# Shaping a nanobody against a DUF3791 domain-containing protein

The target, a DUF3791 domain-containing protein from Lentisphaerota: MTQEEKKLAFISFCVEEYKTRIGAEGGKVMDFFRRNGVLDYLLENYEVLHSFGANEIIKDIECFLRNRNKSL

The starting nanobody: QVQLQESGGGTVQPGGSLKLSCSAAPEIYSSAKFMGWFRQAPGQEREFVAGIFTSGGSTYYADSVKGRFTISRDNAMNAVYLQMNSVKAEDTAVYYCAAANLPAGRYSPDDYDYWGQGTQVTVSS

This is the structural model for those sequences.
């Protein structure tokens, strides 16, 4: 896989895990991530984040959003 | 129990150098994803100085210290270091070591999980 394809797969993984955790629709989660800088954060920090498990990724995303006073 | 312990503070002349060390308890270092240095001068808010991921090695610096300070780590010693070069009077502060268990925690002092007690650095002629 190309580096870009790996990053897209990682984004998809994060969206899927987040929607499962909160019971939301995937398209709504993707739009929320895009509007609130989560996609950019995940891409910029891919090298550190991509080896994390689902629980740690969700905690980190929630921490990122908390620092910006955002919630879905 | 000692979780993070700073050392190496003291008095240094303008233009001089000083190296700070932060030792972490093994369980703290193994869980921490980002470790950093903050500083606080009298009457000022605590401000970020430098930080490093405990894996991968990416480093971050406040604009006021770029080119003068260097953060590094030693995973075998569960430690991070701050090499302070070309120090200025404005670098006078209590320097705190801090550790965040989450990468996104680095963006706010409130999201660092552990803090040291601080070590005084005084730049005086």
């Amino acid at each position: 896989m190309t580096q870009e394809e790996k990053k897209l797969a990682f984004i998809s993984f994060c969206v899927e895990e987040y929607k499962t955790r909160i019971g939301a629709e995937g398209g709504k989660v993707m739009d929320f991530f895009r509007r609130n800088g989560v996609l950019d954060y995940l891409l910029e920090n891919y090298e550190v984040l991509h080896s994390f498990g689902a629980n740690e990724i969700i905690k980190d995303i929630e921490c990122f959003l908390r620092n910006r006073n955002k919630s879905l | 129990q000692v979780q993070l312990q700073e050392s190496g503070g003291g008095t240094v002349q303008p233009g001089g150098s000083l190296k700070l060390s932060c030792s972490a308890a093994p369980e703290i270092y193994s869980s921490a994803k980002f470790m950093g240095w903050f500083r606080q001068a009298p009457g000022q808010e605590r401000e970020f100085v430098a930080g490093i991921f405990t894996s991968g090695g990416s480093t971050y610096y406040a604009d006021s210290v770029k080119g003068r300070f260097t953060i590094s780590r030693d995973n075998a010693m569960n430690a991070v270091y701050l090499q302070m070069n070309s120090v200025k009077a404005e670098d006078t502060a209590v320097y705190y070591c801090a550790a965040a268990n989450l990468p996104a925690g680095r963006y706010s002092p409130d999201d660092y999980d552990y803090w040291g007690q601080g070590t005084q650095v005084t730049v005086s002629s």

The site is mostly helical, running from the target's Y41 to N67 and taking in F52 on a loop. The nanobody meets it with K33 from CDR1, F53 from CDR2 and much of CDR3, from L102 to D111. Numbering is sequential along each chain and follows no antibody scheme.

Every structure here, and every statement about binding, comes from computation rather than measurement. Each design is compared with the reference, the best design up to that point, which at first is the starting nanobody.

## 1. F53Y

What does F53Y do by adding a hydroxyl to a CDR2 ring? Predicted affinity falls sharply. F53 rests against the target's V48, whereas the tyrosine design cannot be placed reliably on the target. Valine offers no hydrogen-bonding partner on its side chain, so the hydroxyl may be costly to bury or simply lack room.

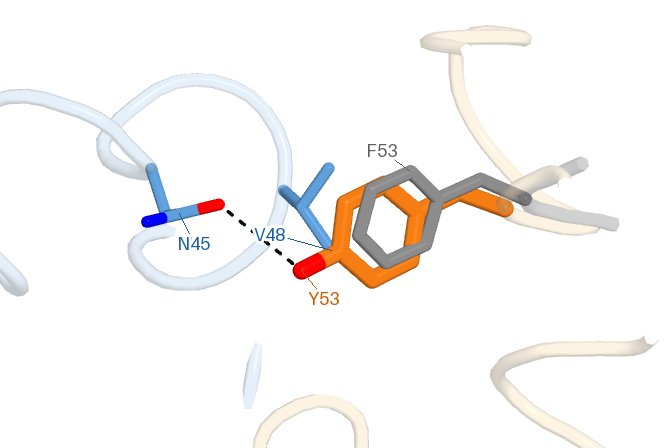
F53Y near target N45 and V48, with the old side chain gray, the new one orange and target residues blue. Only one of the repeated predictions is pictured each time, with dashes for its possible hydrogen bonds; only those that persist from model to model count as bonds in the text.

## 2. G56D/S108N

How does the nanobody fare with G56D in CDR2 and S108N in CDR3? Predicted affinity rises. S108 only grazed the target's N67, while the longer N108 forms a hydrogen bond to it, as two amides readily can. G56 had no consistent contact, and D56 just brushes target E47 and V48. Meanwhile, the binder's A104 loses its backbone bond to N67, and Y107 no longer lies against target Y41 and F64.

The new hydrogen bond is a plausible source of the gain, but neither replacement is tested alone. Both are carried forward in the new reference.

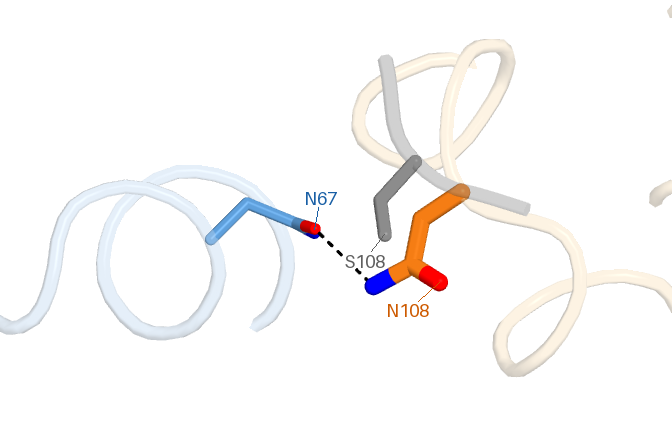
S108N beside target N67.

## 3. D56T/G105E

What follows when D56T removes an acid from CDR2 and G105E adds one to CDR3? There is a large fall in predicted affinity. D56 lightly touched target E47 and V48, G105 lightly touched C63 and N67, and the new design has no dependable binding mode. Glutamate may crowd a spot where glycine lets the loop pass close, though the threonine could also contribute.

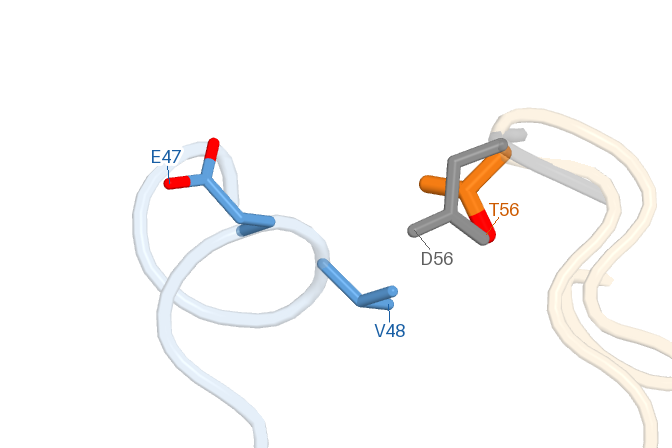
D56T near target E47 and V48, with the variant laid onto the reference pose.

## 4. N108Y/D111T

Two CDR3 residues share the target's N67, so what happens with N108Y/D111T? Predicted affinity drops steeply. Both original residues hydrogen-bond to N67, and D111 also lies against target C63 and forms a salt bridge with R66. The model finds no convincing arrangement for the new pair. Threonine lacks the charge and tyrosine is much bulkier than asparagine, so either could upset this polar cluster.

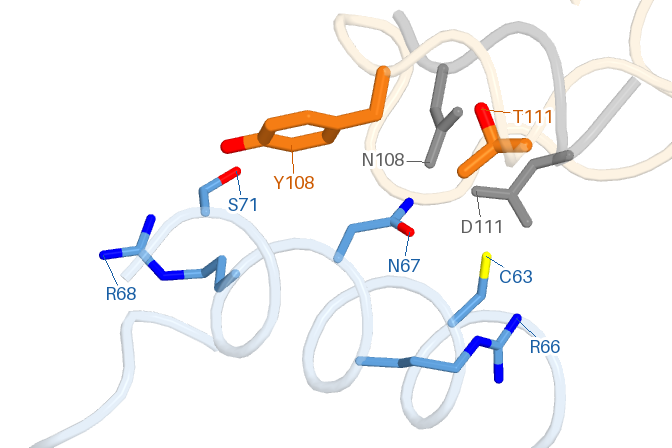
N108Y and D111T with target C63, R66, N67, R68 and S71.

## 5. A104W

What does A104W, a much larger side chain in the middle of CDR3, bring? It brings a large fall in predicted affinity. A104 nestles among target Y41, D60, C63 and F64, with its backbone hydrogen-bonded to Y41 and D60. With tryptophan, the placement becomes uncertain. A space that fits a methyl group probably cannot take an indole without displacing that backbone.

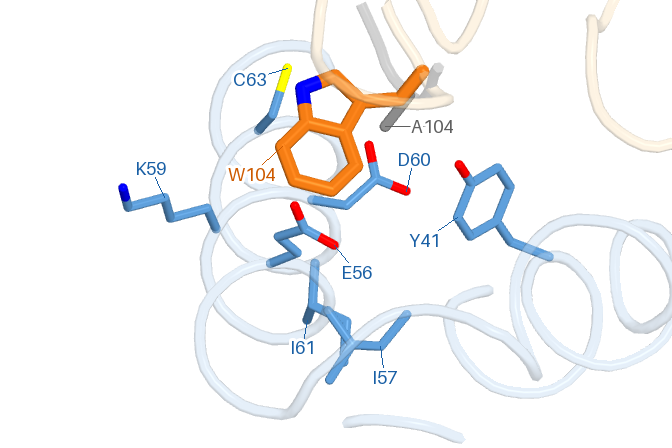
A104W, laid onto the reference pose, among target residues including Y41, D60 and C63.

## 6. A104S/N108G

And A104S/N108G, which puts small residues at both positions? Predicted affinity falls a long way, and no reliable complex emerges. Serine brings a hydroxyl to the place where alanine meets the target's aromatic Y41 and F64, and glycine removes the amide that bonded to target N67. Either could be costly, and this design cannot separate them.

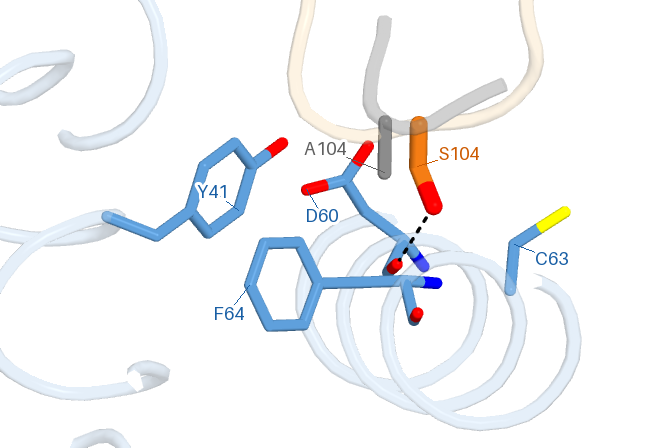
A104S with target Y41, D60, C63 and F64.

## 7. F53Y/P103F

How does F53Y behave in company with P103F? The pair lowers predicted affinity greatly. In the reference, F53 covers target V48 and P103 sits against F52 and D60, but the new design has no trustworthy fit. Phenylalanine adds bulk and gives up proline's restraint on the loop. Since F53Y alone already caused a large fall in the starting nanobody, we learn little about P103F itself.

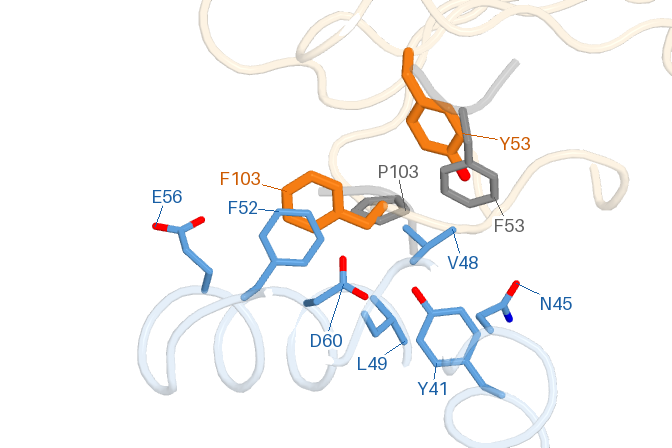
F53Y and P103F among target residues including V48, F52 and D60.

## 8. A104G

What is the effect of A104G, which removes just a methyl group? Predicted affinity falls heavily, leaving the binding mode unresolved. Glycine could still make backbone bonds to target Y41 and D60, but it has no side chain to lay against C63 and F64, and it loosens the loop. Taken with the tryptophan and serine designs, this suggests that the pocket suits a small, nonpolar side chain.

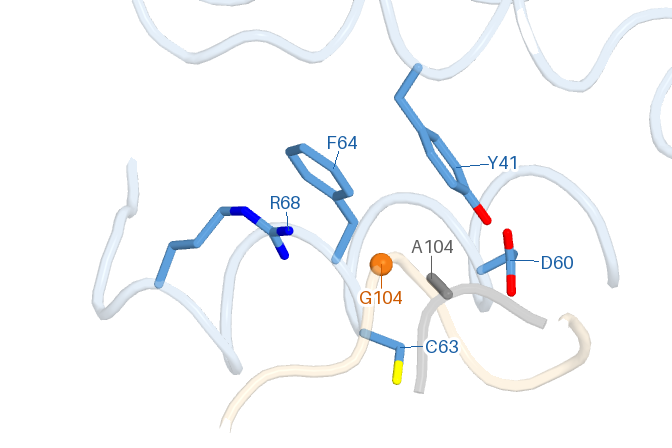
A104G with target Y41, D60, C63, F64 and R68.

## 9. F53R

Where does F53R, a positive charge in CDR2, take the design? Predicted affinity goes far down, and the nanobody cannot be positioned with confidence. Arginine replaces the ring on target V48 with a flexible chain and a strongly hydrated tip. As with tyrosine, a polar group seems poorly matched to this nonpolar contact.

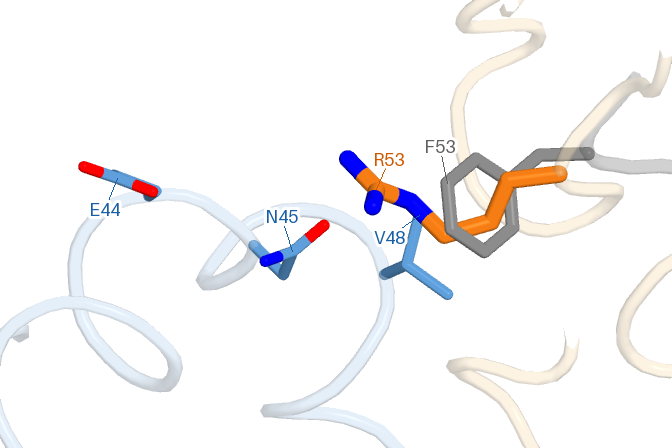
F53R near target E44, N45 and V48, with the variant laid onto the reference pose.

## 10. L102K/D111M

What if L102K adds a positive charge while D111M removes a negative one? The result is a steep fall in predicted affinity, with no settled pose. L102 lay across target K59, D60 and C63, where lysine might pair with D60 but might equally be repelled by K59. Methionine cannot reproduce D111's salt bridge to target R66 and is a poor hydrogen-bond partner for N67. Either replacement could account for the fall.

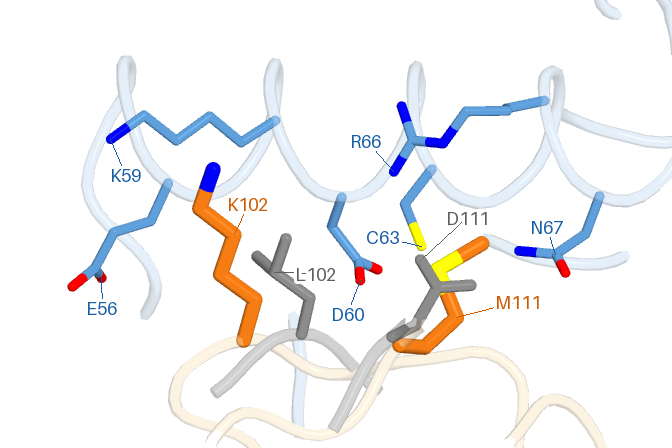
L102K and D111M, laid onto the reference pose, with target residues including K59, D60, R66 and N67.

## 11. G105D

What does G105D do on its own? Predicted affinity falls markedly. G105 makes only glancing contact with target C63 and N67, yet the aspartate design has no reliable placement. Those light contacts hardly explain so large an effect. The loop may need glycine's backbone freedom or its lack of bulk, which would also fit the design containing G105E.

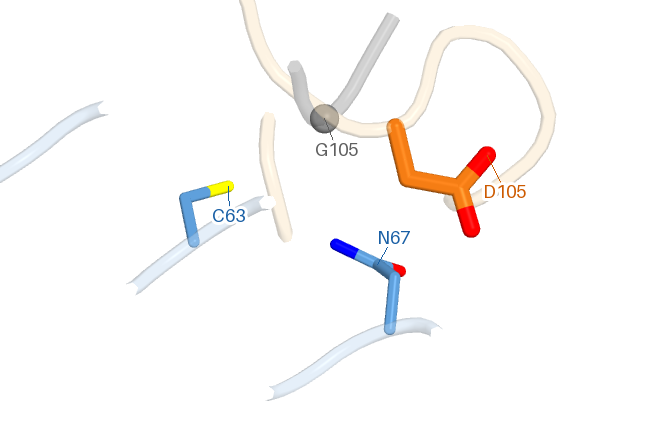
G105D near target C63 and N67, with the variant laid onto the reference pose.

## 12. K33H

In CDR1, how does K33H compare with the lysine? Its predicted affinity is far lower. K33 leans on the target's F52, and with histidine the complex is no longer well defined. Lysine can lay a long, flexible chain along an aromatic ring, while the shorter, mostly neutral histidine may lack the reach or the charge.

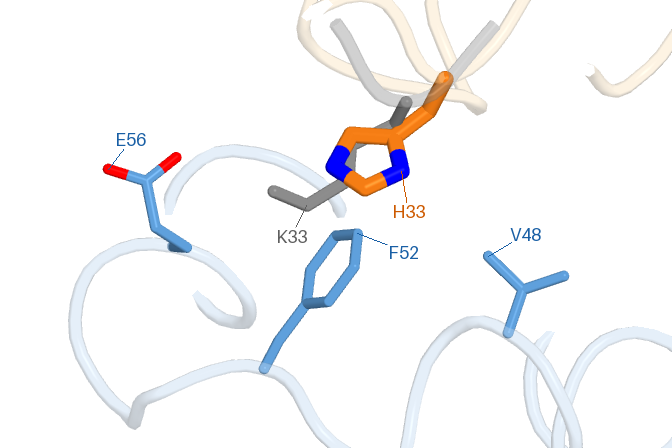
K33H with target V48, F52 and E56.

## 13. G105F/D111V

What comes of two hydrophobic replacements, G105F/D111V? Predicted affinity falls sharply, and the model gives no dependable pose. Phenylalanine adds a ring where glycine skimmed target C63 and N67, and valine cannot make D111's polar links to R66 and N67. Both may matter, but D111 is never changed alone, so its own importance remains an inference.

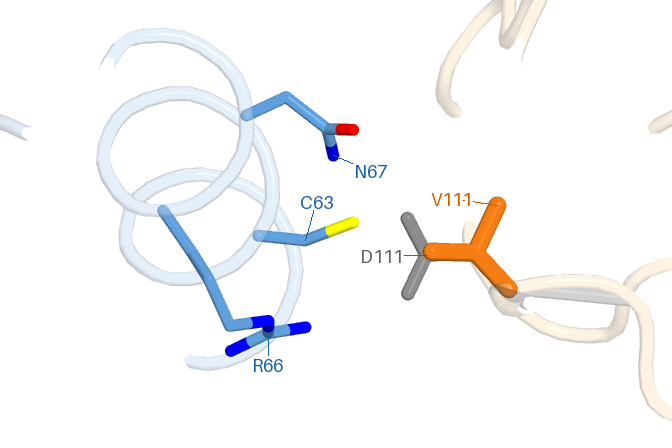
D111V near target C63, R66 and N67, with the variant laid onto the reference pose.

## 14. P103S/N108A

What happens when P103S frees the CDR3 backbone and N108A trims an amide? Predicted affinity falls by a wide margin. S103 keeps proline's contact with target F52 and hydrogen-bonds to D60 through both backbone and side chain, while A108 loses the bond to N67.

The pose also shifts. The binder's L102 leaves target K59 and picks up Y41 and F64, A104 meets N45 but loses its backbone bond to D60, and K33 comes off F52. The new hydrogen bonds apparently do not repay what is lost, though we cannot tell which replacement drives the shift.

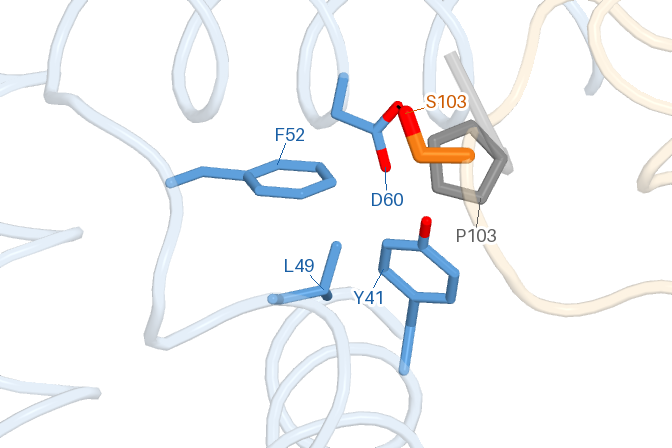
P103S with target Y41, L49, F52 and D60.

## 15. L102E

How does the target respond to an acid, L102E, next to its K59 and D60? Predicted affinity drops greatly, and the placement becomes unreliable. Leucine covers those residues and C63 without bringing a charge. Glutamate might attract K59, but it also approaches D60. Together with the lysine design, this suggests that neither charge easily substitutes for nonpolar contact here.

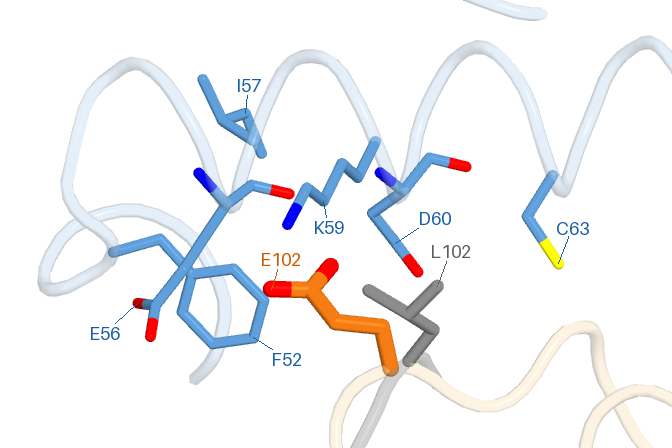
L102E, laid onto the reference pose, among target residues including K59, D60 and C63.

## 16. F53M/P103Q

What do methionine and glutamine offer in F53M/P103Q? Predicted affinity falls, though less than in the other designs that alter either position. M53 makes no consistent contact where F53 met target V48. Q103 stays against target F52 and D60 and adds a backbone hydrogen bond to D60, which proline, lacking an amide hydrogen, cannot donate. The nanobody adopts a different pose, so losing the ring at 53, loosening the loop, or both may be responsible.

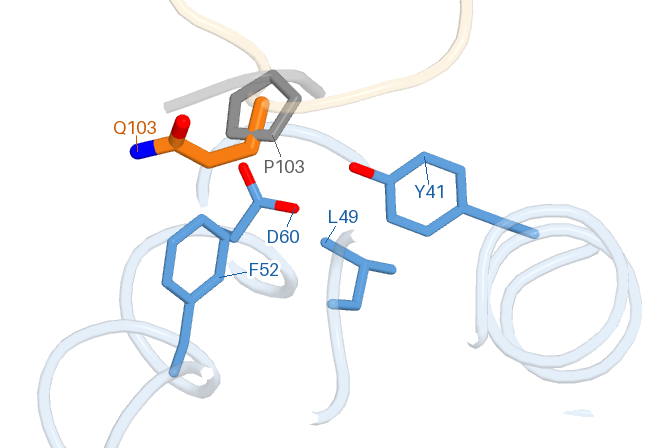
P103Q with target Y41, L49, F52 and D60.

## 17. L102W

What about L102W, which stays hydrophobic but grows? A large fall in predicted affinity follows. Leucine's contacts with target K59, D60 and C63 give way to an uncertain binding mode. Since the charged replacements also fared badly, this position appears to need leucine's moderate size as well as its nonpolar character.

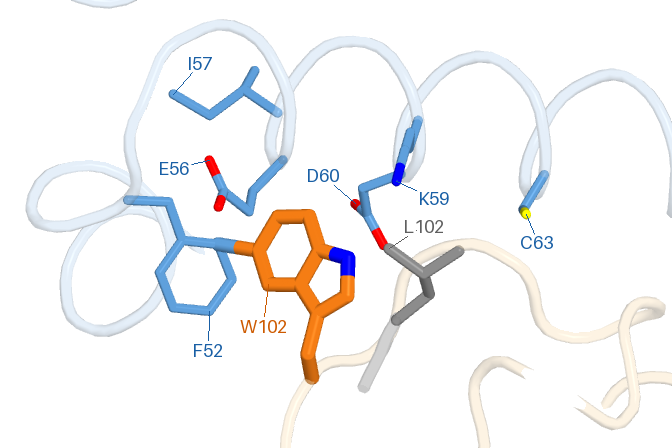
L102W among target residues including K59, D60 and C63.

## 18. A100L

What does A100L do by enlarging a side chain near the start of CDR3? Predicted affinity rises greatly, and this design becomes the reference. Neither A100 nor L100 makes consistent contact with the target, so direct contacts do not explain the gain. Leucine may pack within the nanobody and steady the loop that presents L102, P103 and A104, but that is conjecture.

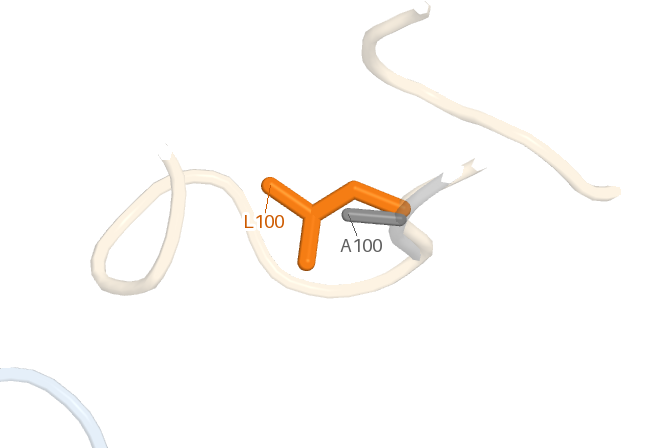
A100L, with no target residue close enough to be drawn.

## What this target wants

The best design carries G56D/A100L/S108N, with a confidently modelled interface and a predicted affinity far above that of the starting nanobody.

Its sequence: QVQLQESGGGTVQPGGSLKLSCSAAPEIYSSAKFMGWFRQAPGQEREFVAGIFTSDGSTYYADSVKGRFTISRDNAMNAVYLQMNSVKAEDTAVYYCAALNLPAGRYNPDDYDYWGQGTQVTVSS

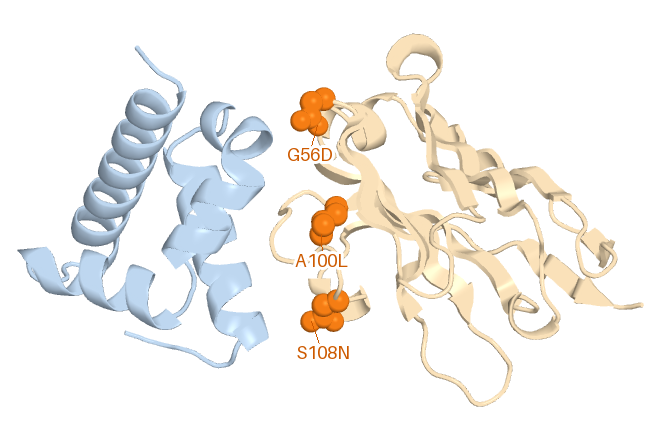
The whole final complex, with the target pale blue, the binder pale orange and the side chains that differ from the start as orange spheres.

The predictions favor a closely fitted CDR3. At its center, small, nonpolar A104 sits among target Y41, D60, C63 and F64 and bonds through its backbone to Y41 and D60. Beside it, they favor a medium-sized aliphatic L102 against target K59 and D60, proline at 103 against F52, and glycine at 105. Leucine at 100 is preferred to alanine despite lying off the contact surface.

Around this core, the favored design has a plain aromatic F53 on target V48 and a long, positive K33 that rests on F52 and now forms a salt bridge with E56. Polar side chains hold the edge: R106 hydrogen-bonds to target N45, and N108 and D111 to N67, although D111's earlier salt bridge to R66 is absent. The evidence for D56, P103, N108 and D111 comes only from paired replacements, and R106 is never varied.

The predictions argue against enlarging or removing the methyl at 104, putting charge or extra bulk at 102, adding a side chain at 105, introducing polar groups at 53, and exchanging K33 for histidine. They also give no support to extra hydrogen bonds that come at the price of the existing fit.